Side-chain changes in a minibinder directed at a putative bacterial transferase

The target, a putative transferase from Pseudomonadota or possibly one domain of it, has the sequence MHVTHKSSYNPDGNPLTIGEDVTVGHKVMLHGCTIGNRVLVGMGSILLDGAIVEDDVMIGAGSLVPQNKRLESGYLYLGSPVKQIRPLSDEEEGWVTLFRE

The starting binder, 80 residues long, is MYWLYEVNLRVNGFEMPNAVIARSEREARRIAERRKRAVEKLGYRVEILGIEYDPVEIPEYLVEQINEQTFEGLLMVISQ

Here is the predicted structure of the unmutated complex.
């Protein structure tokens, strides 16, 4: 049985918005969060209600973004809960934009 | 009422956080100890460095799924 469940708690609950060129890995759980443009969300990650992911962010596999946390543009985040690790490299910045078209 | 606890682990010398959803610090420690034992059975050396409370309430119906995924996430990180 698939253990990942979409919330039926509030069909009119916190909106989920996702920008352009966003890659979401397998088993990611997204709750009423806001995700900007050119974001990679690593497999198995959890983004909780009210989280804001700015443009040009990478979230490493197995990460948890707590409720109302804001992830600053241009950085790699990793961990459960996430820590800001370092700025994206030129290669990583190119990676998040590779799928633009 | 369920809350987010940050369990600070050291696995084979590397420090890493691992979130646990629980009703109390005592319950969070029980879960962390269970995870520690499971990871040790895989051949790793694990220490629990501390448990910190995060005032983030987690709805009960999400608790099991989040706890499963944070354990899976721990396993992903340590196997790299």
């Amino acid at each position: 049985m698939h253990v990942t469940h979409k919330s039926s708690y509030n069909p009119d609950g916190n909106p989920l918005t996702i920008g352009e060129d966003v890659t979401v890995g397998h088993k990611v759980m997204l709750h009423g969060c806001t995700i900007g443009n050119r974001v990679l969300v690593g497999m198995g990650s959890i983004l909780l209600d009210g989280a804001i992911v700015e443009d040009d962010v990478m979230i490493g596999a197995g990460s948890l973004v707590p409720q109302n946390k804001r992830l600053e543009s241009g950085y790699l985040y990793l961990g459960s809960p996430v820590k800001q690790i370092r700025p994206l490299s030129d290669e990583e910045e190119g990676w998040v934009t590779l799928f633009r078209e | 009422m369920y809350w987010l606890y940050e369990v600070n682990l050291r696995v084979n010398g590397f420090e890493m956080p691992n979130a646990v959803i629980a009703r109390s610090e005592r319950e969070a420690r029980r879960i962390a100890e269970r995870r520690k034992r499971a990871v040790e059975k895989l051949g790793y050396r694990v220490e629990i460095l501390g448990i910190e409370y995060d005032p983030v309430e987690i709805p009960e119906y999400l608790v099991e799924q989040i706890n499963e995924q944070t354990f899976e996430g721990l396993l992903m990180v340590i196997s790299q």

The site considered here consists mostly of target loops, which carry K27 to M29, H31, M43 to I46, L48, A61, G62, L64, P66, Q67 and G79 to P81, together with K83 on a strand. All structures and effects described below are predicted by computation, and none has been checked by experiment. Each step mutates the template, meaning the best design so far, and is judged against it. Mutated positions always belong to the binder.

The first step is E6D, which shortens an acidic side chain in strand 1. The starting binder has no reliable placement on the target, so no partner can be assigned to E6. The mutation is predicted to be damaging. The variant cannot be placed reliably either, leaving no contacts to explain the result.

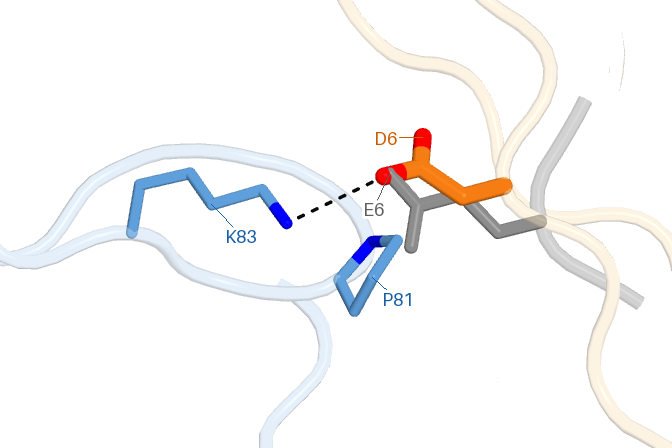
E6D near target P81 and K83, with the old side chain gray, the new one orange and target residues blue. Dashes in these pictures mark polar contacts in a single prediction; only those that persist from model to model count as bonds in the text.

E6D/E57D/Q65N/E68S adds shorter side chains at loop position 57 and at two positions in helix 2, all without known partners. This set is predicted to be damaging, and its placement stays uncertain. Aspartate, asparagine and serine generally suit helices less well than glutamate and glutamine, so the helix mutations may carry a cost.

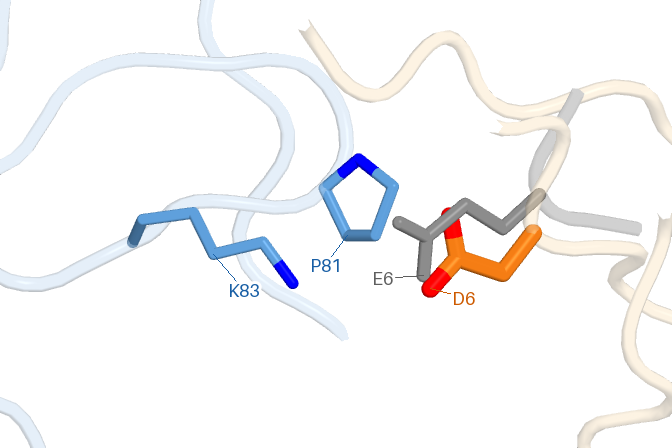
E6D with target P81 and K83.

I66K puts a positive charge in place of a hydrophobic helix 2 residue whose contacts are undetermined. The predicted effect is damaging. No dependable interface emerges, though losing a nonpolar packing surface is a plausible cause.

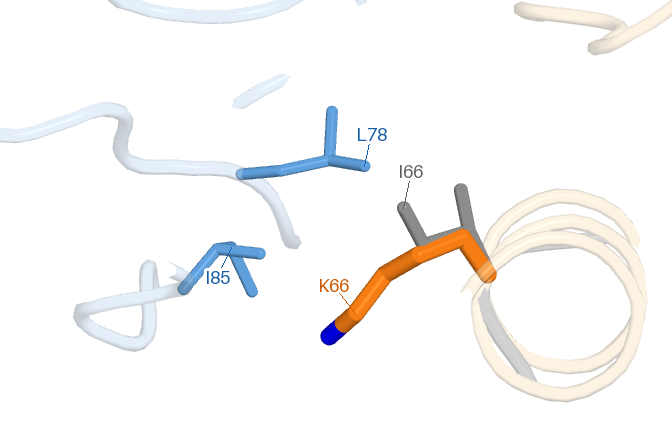
I66K with target L78 and I85, the old binder overlaid on the new pose.

A19P introduces proline into strand 2, where the alanine has no established partner. It is predicted to be damaging, and the binding mode remains unresolved. Proline lacks a backbone NH and restricts the chain's shape, either of which could disturb a strand.

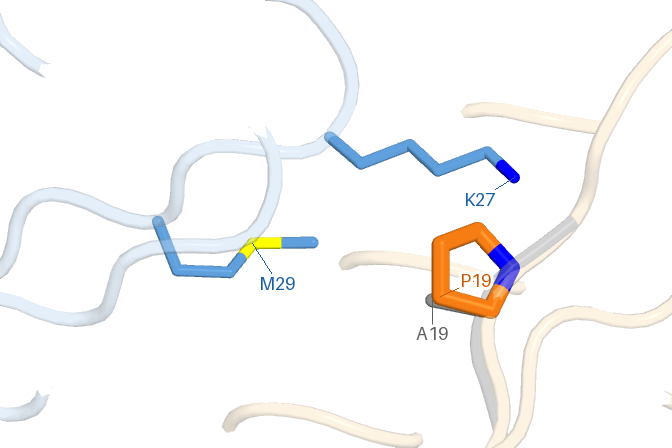
A19P with target K27 and M29, the old binder overlaid on the new pose.

E6M/A19P/E57Q/E68P combines that proline with the removal of three acidic side chains, none with assigned contacts. The combination is predicted to be damaging. Prolines in both a strand and a helix may strain the fold, but without a credible complex the cause is open.

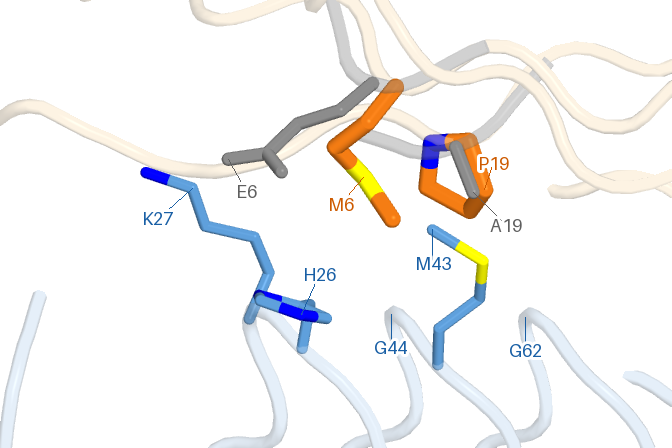
E6M/A19P with target H26, K27, M43, G44 and G62, the old binder overlaid on the new pose.

A19H/V56L/I66K/Q69I alters strand 2, the loop and helix 2, again at positions with unknown partners. Here the prediction is for a damaging effect. I66K was unfavorable alone, but the position of this variant is too uncertain to show what each mutation contributes.

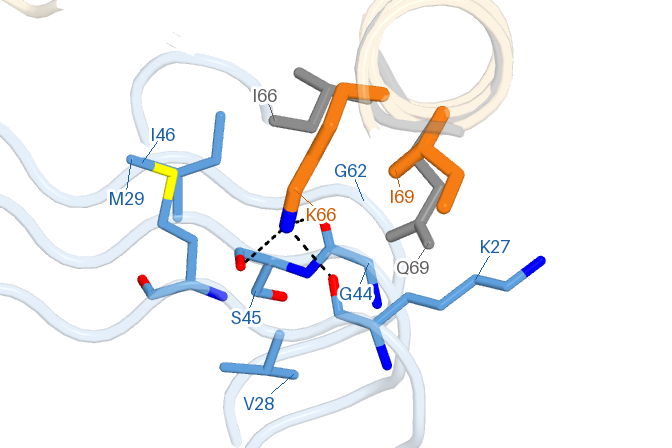
Q69I/I66K with target K27 to M29, G44 to I46 and G62, the old binder overlaid on the new pose.

N18Y exchanges a small amide in strand 2, with no defined contact, for an aromatic ring. The exchange is predicted to be damaging. The added surface produces no convincing interface, and the reason is unclear.

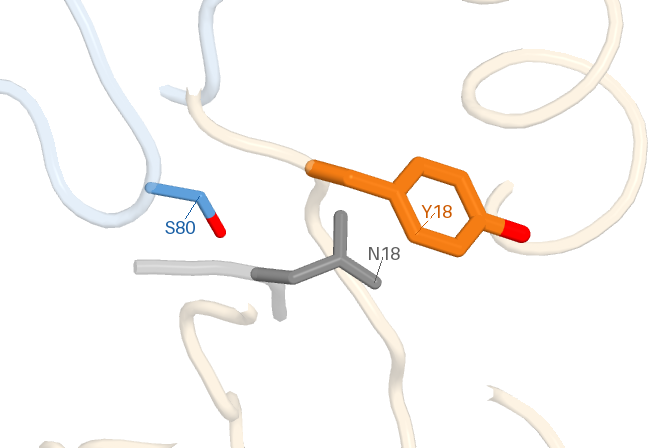
N18Y with target S80.

V56T/E57D/I58W/M76R rewrites three consecutive loop residues and adds a charge to helix 2, all where partners are undetermined. Together these mutations are predicted to be damaging. The binder still lacks a trustworthy orientation, so no interaction can be blamed.

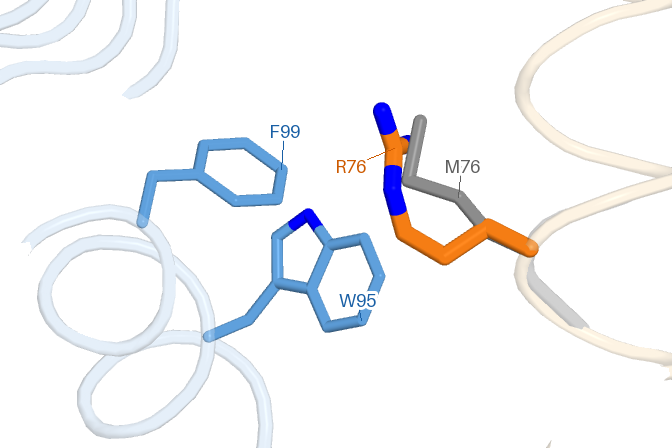
M76R with target W95 and F99, the old binder overlaid on the new pose.

E6Y/Y61R/I66L/M76V replaces the strand 1 glutamate and three helix 2 residues, whose contacts are likewise unknown. A damaging effect is predicted. This complex is also too uncertain to interpret, and the starting sequence remains the template.

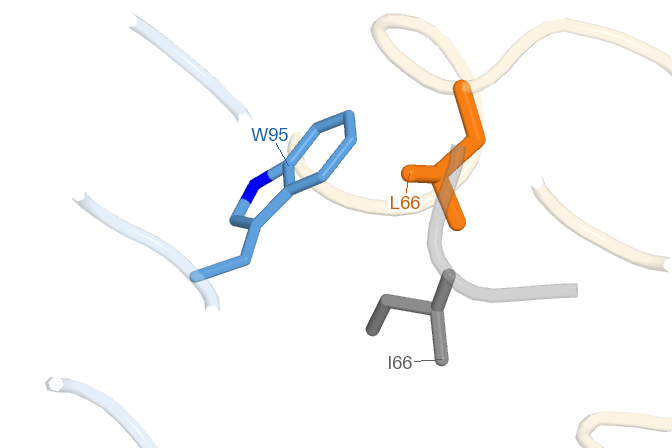
I66L with target W95, the old binder overlaid on the new pose.

P17N replaces a proline in strand 2, which has no assigned partner, with a small polar residue. The mutation is predicted to be strongly advantageous and becomes part of the template. The binder now has a well-defined position, with N17 lying against target G79 and S80 and hydrogen bonding to the backbone of S80 and P81. An asparagine amide can both donate and accept hydrogen bonds, which suits exposed loop backbone. Removing proline may also free strand 2 to align with that loop, since nearby binder A19 pairs with S80 through backbone hydrogen bonds.

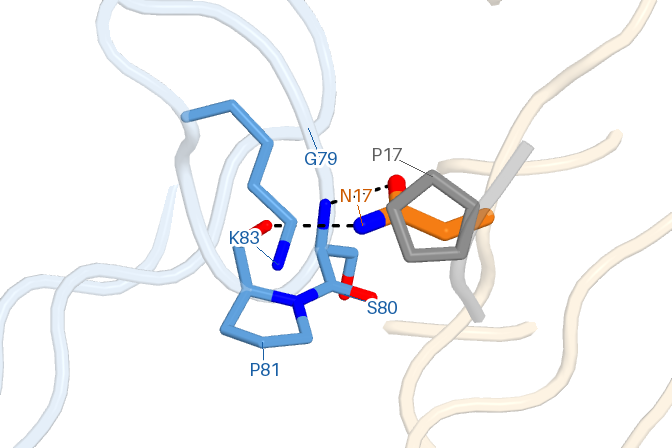
P17N with target G79, S80, P81 and K83.

In V39A/D54E/V56D/Q69M, neither V39 in helix 1 nor D54 in the loop starts with a persistent target contact. V56 rests against target Q67, while Q69 hydrogen bonds to the backbone of K27, G44 and S45 and packs against M29 and I46. The set is predicted to be advantageous, and all four mutations are kept. A39 makes no lasting contact and E54 only grazes P81, but D56 adds hydrogen bonds to the side chain and backbone of Q67. M69 gives up the glutamine's hydrogen bonds while retaining M29 and I46, and binder M76 trades contact with G44 for A61. A polar partner for Q67 and a nonpolar one for M29 and I46 are both plausible gains, although their effects cannot be separated.

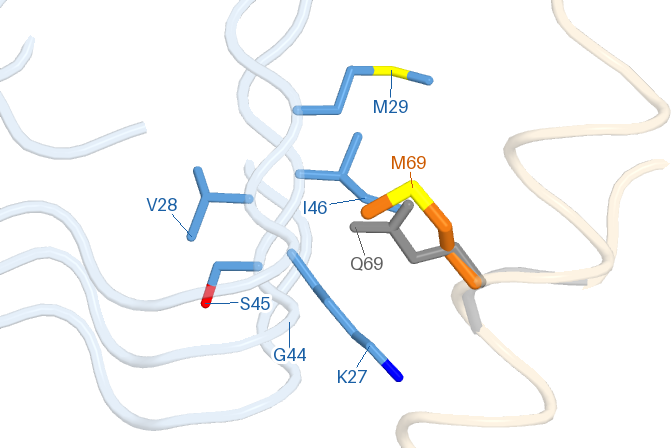
Q69M with target K27 to M29 and G44 to I46.

E6D/A19G/Y61F/V77Q touches several parts of the interface. E6 packs against target P81 and forms a salt bridge with K83, A19 packs against and hydrogen bonds to S80, Y61 hydrogen bonds to H31, and V77 brushes A61. The predicted result is severely damaging. D6 keeps its contacts, and Q77 gains hydrogen bonds to the backbone of A61 and G62. G19 keeps its backbone bonds but no longer packs against S80, nor does binder N17, while F61 lacks the hydroxyl to bond with H31. A looser strand 2 and that missing hydroxyl may outweigh the gains, though no mutation is isolated.

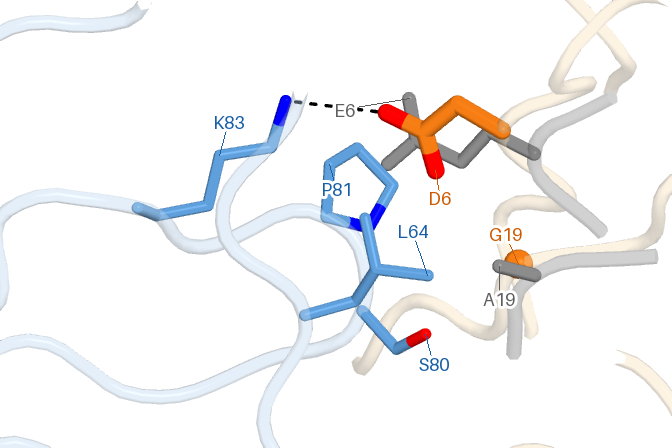
A19G/E6D with target L64, S80, P81 and K83.

M76W enlarges a helix 2 side chain that lies against target M43 and A61. It is predicted to be tolerated, with essentially no change, and the template keeps methionine. Tryptophan meets the same residues, suggesting that this patch has room for a larger nonpolar group but offers little reward for it.

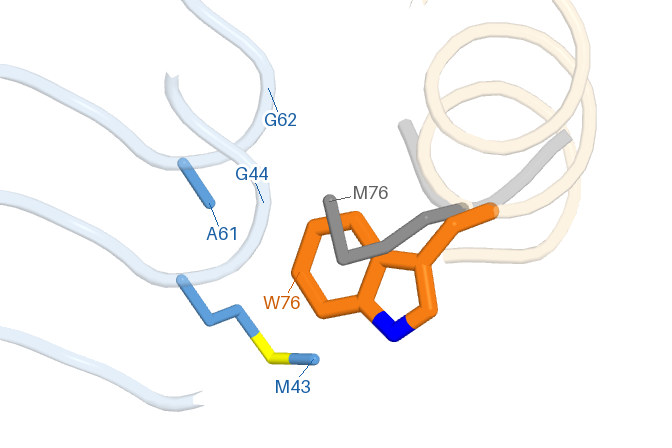
M76W with target M43, G44, A61 and G62.

Y5W/N8L/P55N/E57R changes two residues in strand 1 and two in the loop. Only E57 has a steady target contact, a hydrogen bond from its backbone to Q67. These mutations are predicted to be advantageous and are all carried forward. R57 preserves that bond despite the reversed charge, and the other three still make no lasting contact. Elsewhere, binder L4 shifts from target P81 to P66, and M76 loses A61. The contacts do not readily explain the gain, which may arise indirectly through the binder's fold or loop shape.

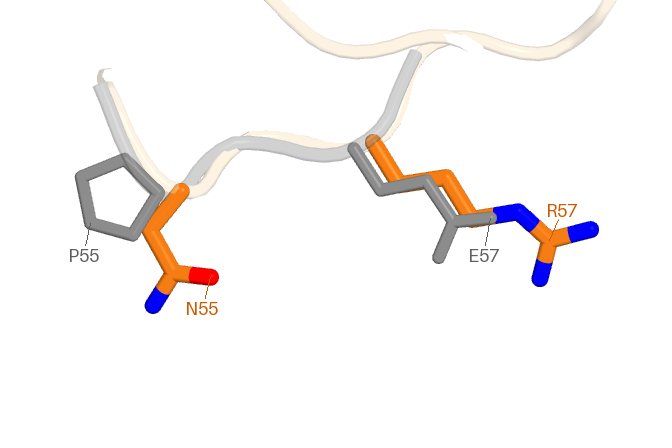
E57R/P55N, with no target residue near enough to be drawn.

E6V removes the carboxylate from the residue that packs against target P81 and pairs with K83. The mutation is predicted to be damaging. Valine still reaches P81 but cannot form the salt bridge. Binder L4 also loses L64, and N17 loses its packing and hydrogen bond with S80. The charge pair therefore probably helps hold both strands against the target.

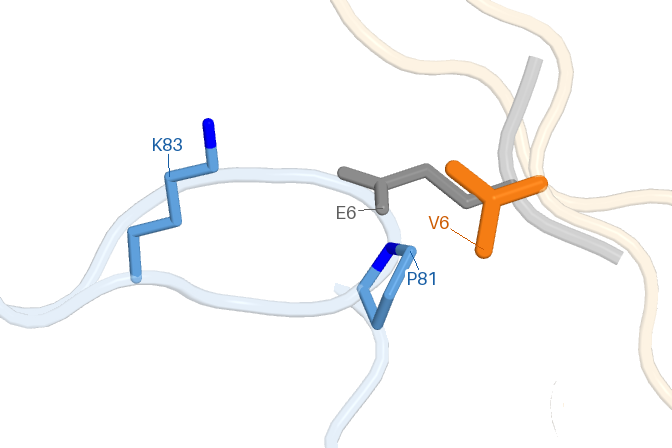
E6V with target P81 and K83.

N17D substitutes an acid for the amide that packs against target S80 and bonds to the backbone of S80 and P81. Although the shape is nearly unchanged, the predicted effect is severely damaging. D17 makes only glancing contact with S80 and K83, and binder L4 loses L64, while M76 regains A61. Aspartate's side chain cannot donate hydrogen bonds to backbone carbonyls, so the loss of the amide NH2 is the likely cause. The nearby positive charge of K83 does not appear to compensate.

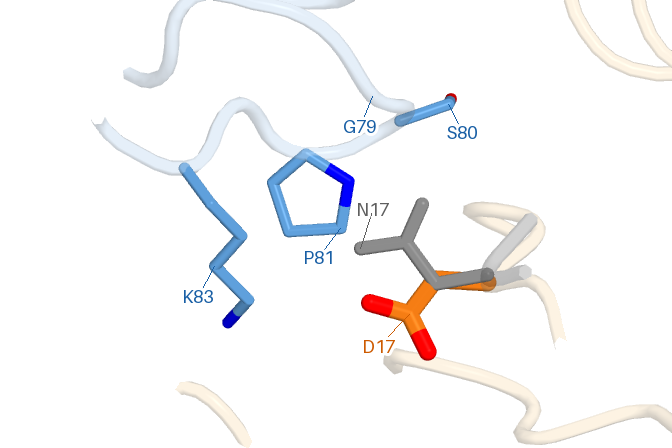
N17D with target G79, S80, P81 and K83.

Before A38R/E54W/M69I/T70V, A38 has no persistent partner, E54 grazes target P81, M69 packs against M29 and I46, and T70 lightly contacts I46, L64 and S80. The set is predicted to be damaging. W54 now packs against P66 and P81, while positions 38, 69 and 70 keep their contact patterns. Binder M76 gains K27 and G44, but L4 gains P81 at the expense of L64, and D56 loses its bond to the Q67 backbone. The bulky tryptophan or the branched helix residues may displace the binder enough to offset the added packing.

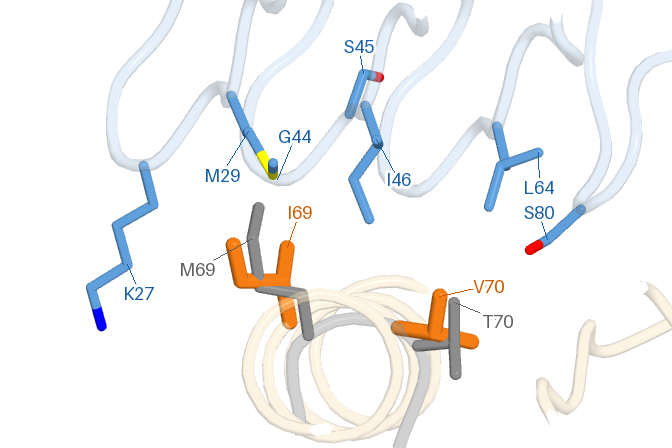
M69I/T70V with target K27, M29, G44 to I46, L64 and S80.

L4R/N17L/D56N/T70K alters the leucine that packs against target L64 and P66, the asparagine bonded to S80 and P81, the aspartate bonded to Q67, and the threonine near I46, L64 and S80. A severely damaging effect is predicted, and the binder can no longer be placed with confidence. Leucine cannot make the side-chain hydrogen bonds of N17, and both new positive charges are introduced beside nonpolar target residues. Any of these could contribute.

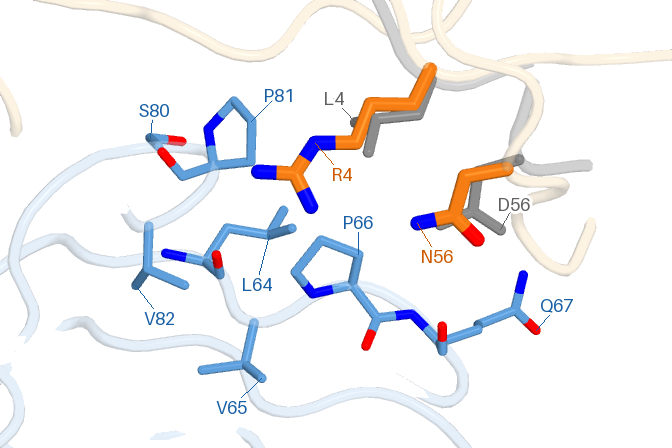
L4R/D56N with target L64 to Q67 and S80 to V82, the variant overlaid on the earlier design's pose.

M69F places a rigid ring where methionine packs against target M29 and I46. This is predicted to be damaging. F69 keeps those partners and adds V28, and binder M76 gains G44. However, L4 loses L64, D56 loses its bond to the Q67 backbone, and Y61 loses its bond to H31. The ring probably shifts the binder, whereas flexible methionine can adapt to the available space.

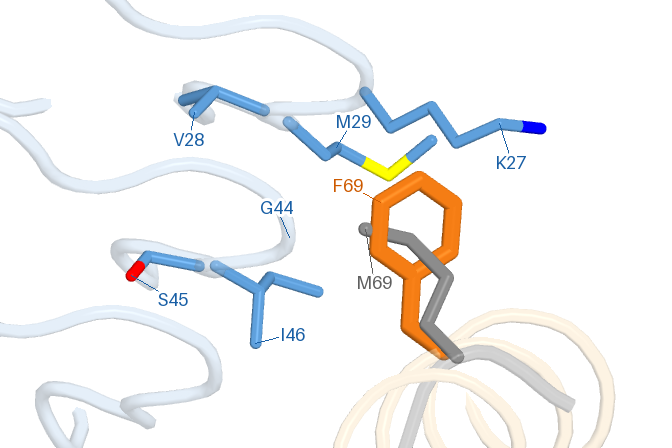
M69F with target K27 to M29 and G44 to I46.

The best design overall carries Y5W/N8L/P17N/V39A/D54E/P55N/V56D/E57R/Q69M. It is predicted to be far better than the start and has a confidently modelled interface. Its sequence is MYWLWEVLLRVNGFEMNNAVIARSEREARRIAERRKRAAEKLGYRVEILGIEYENDRIPEYLVEQINEMTFEGLLMVISQ

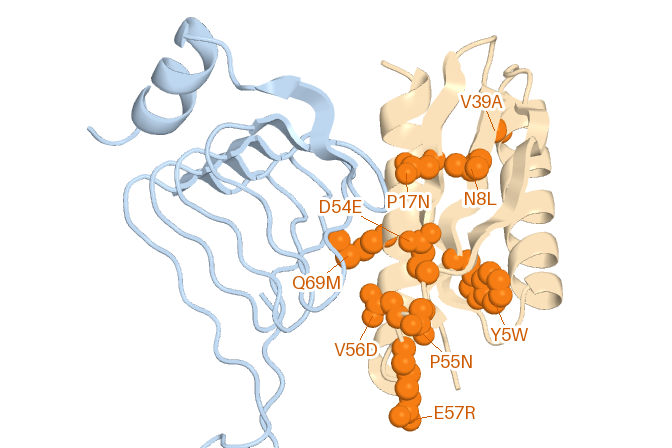
The final complex, with the target pale blue, the binder pale orange and side chains that differ from the start as orange spheres.

For this target, the predictions favor a binder strand that pairs with S80 through the backbone of positions 18 and 19, supported by a neutral hydrogen-bonding amide at 17 and an acid at 6 opposite target K83. Single mutations give the clearest support for these two side chains. The favored design also sets leucine 4 against target L64 and P66, and meets Q67 with aspartate 56 and the backbone of 57. Along helix 2, tyrosine 61 and leucine 62 engage target H31, glutamine 65 lies against M29, and isoleucine 66 covers M29 and L48. Position 69 favors a flexible nonpolar residue against M29 and I46, while 76, beside M43, accepts methionine or tryptophan.

The predictions argue against proline or aspartate at 17, loss of the charge at 6, and phenylalanine at 69. More tentatively, because they come from combined mutations, they disfavor glycine at 19, removing the hydroxyl at 61, and positive charges at 4 and 70. Extra packing appears to be of little value when it disturbs the hydrogen bonds to the target's loops.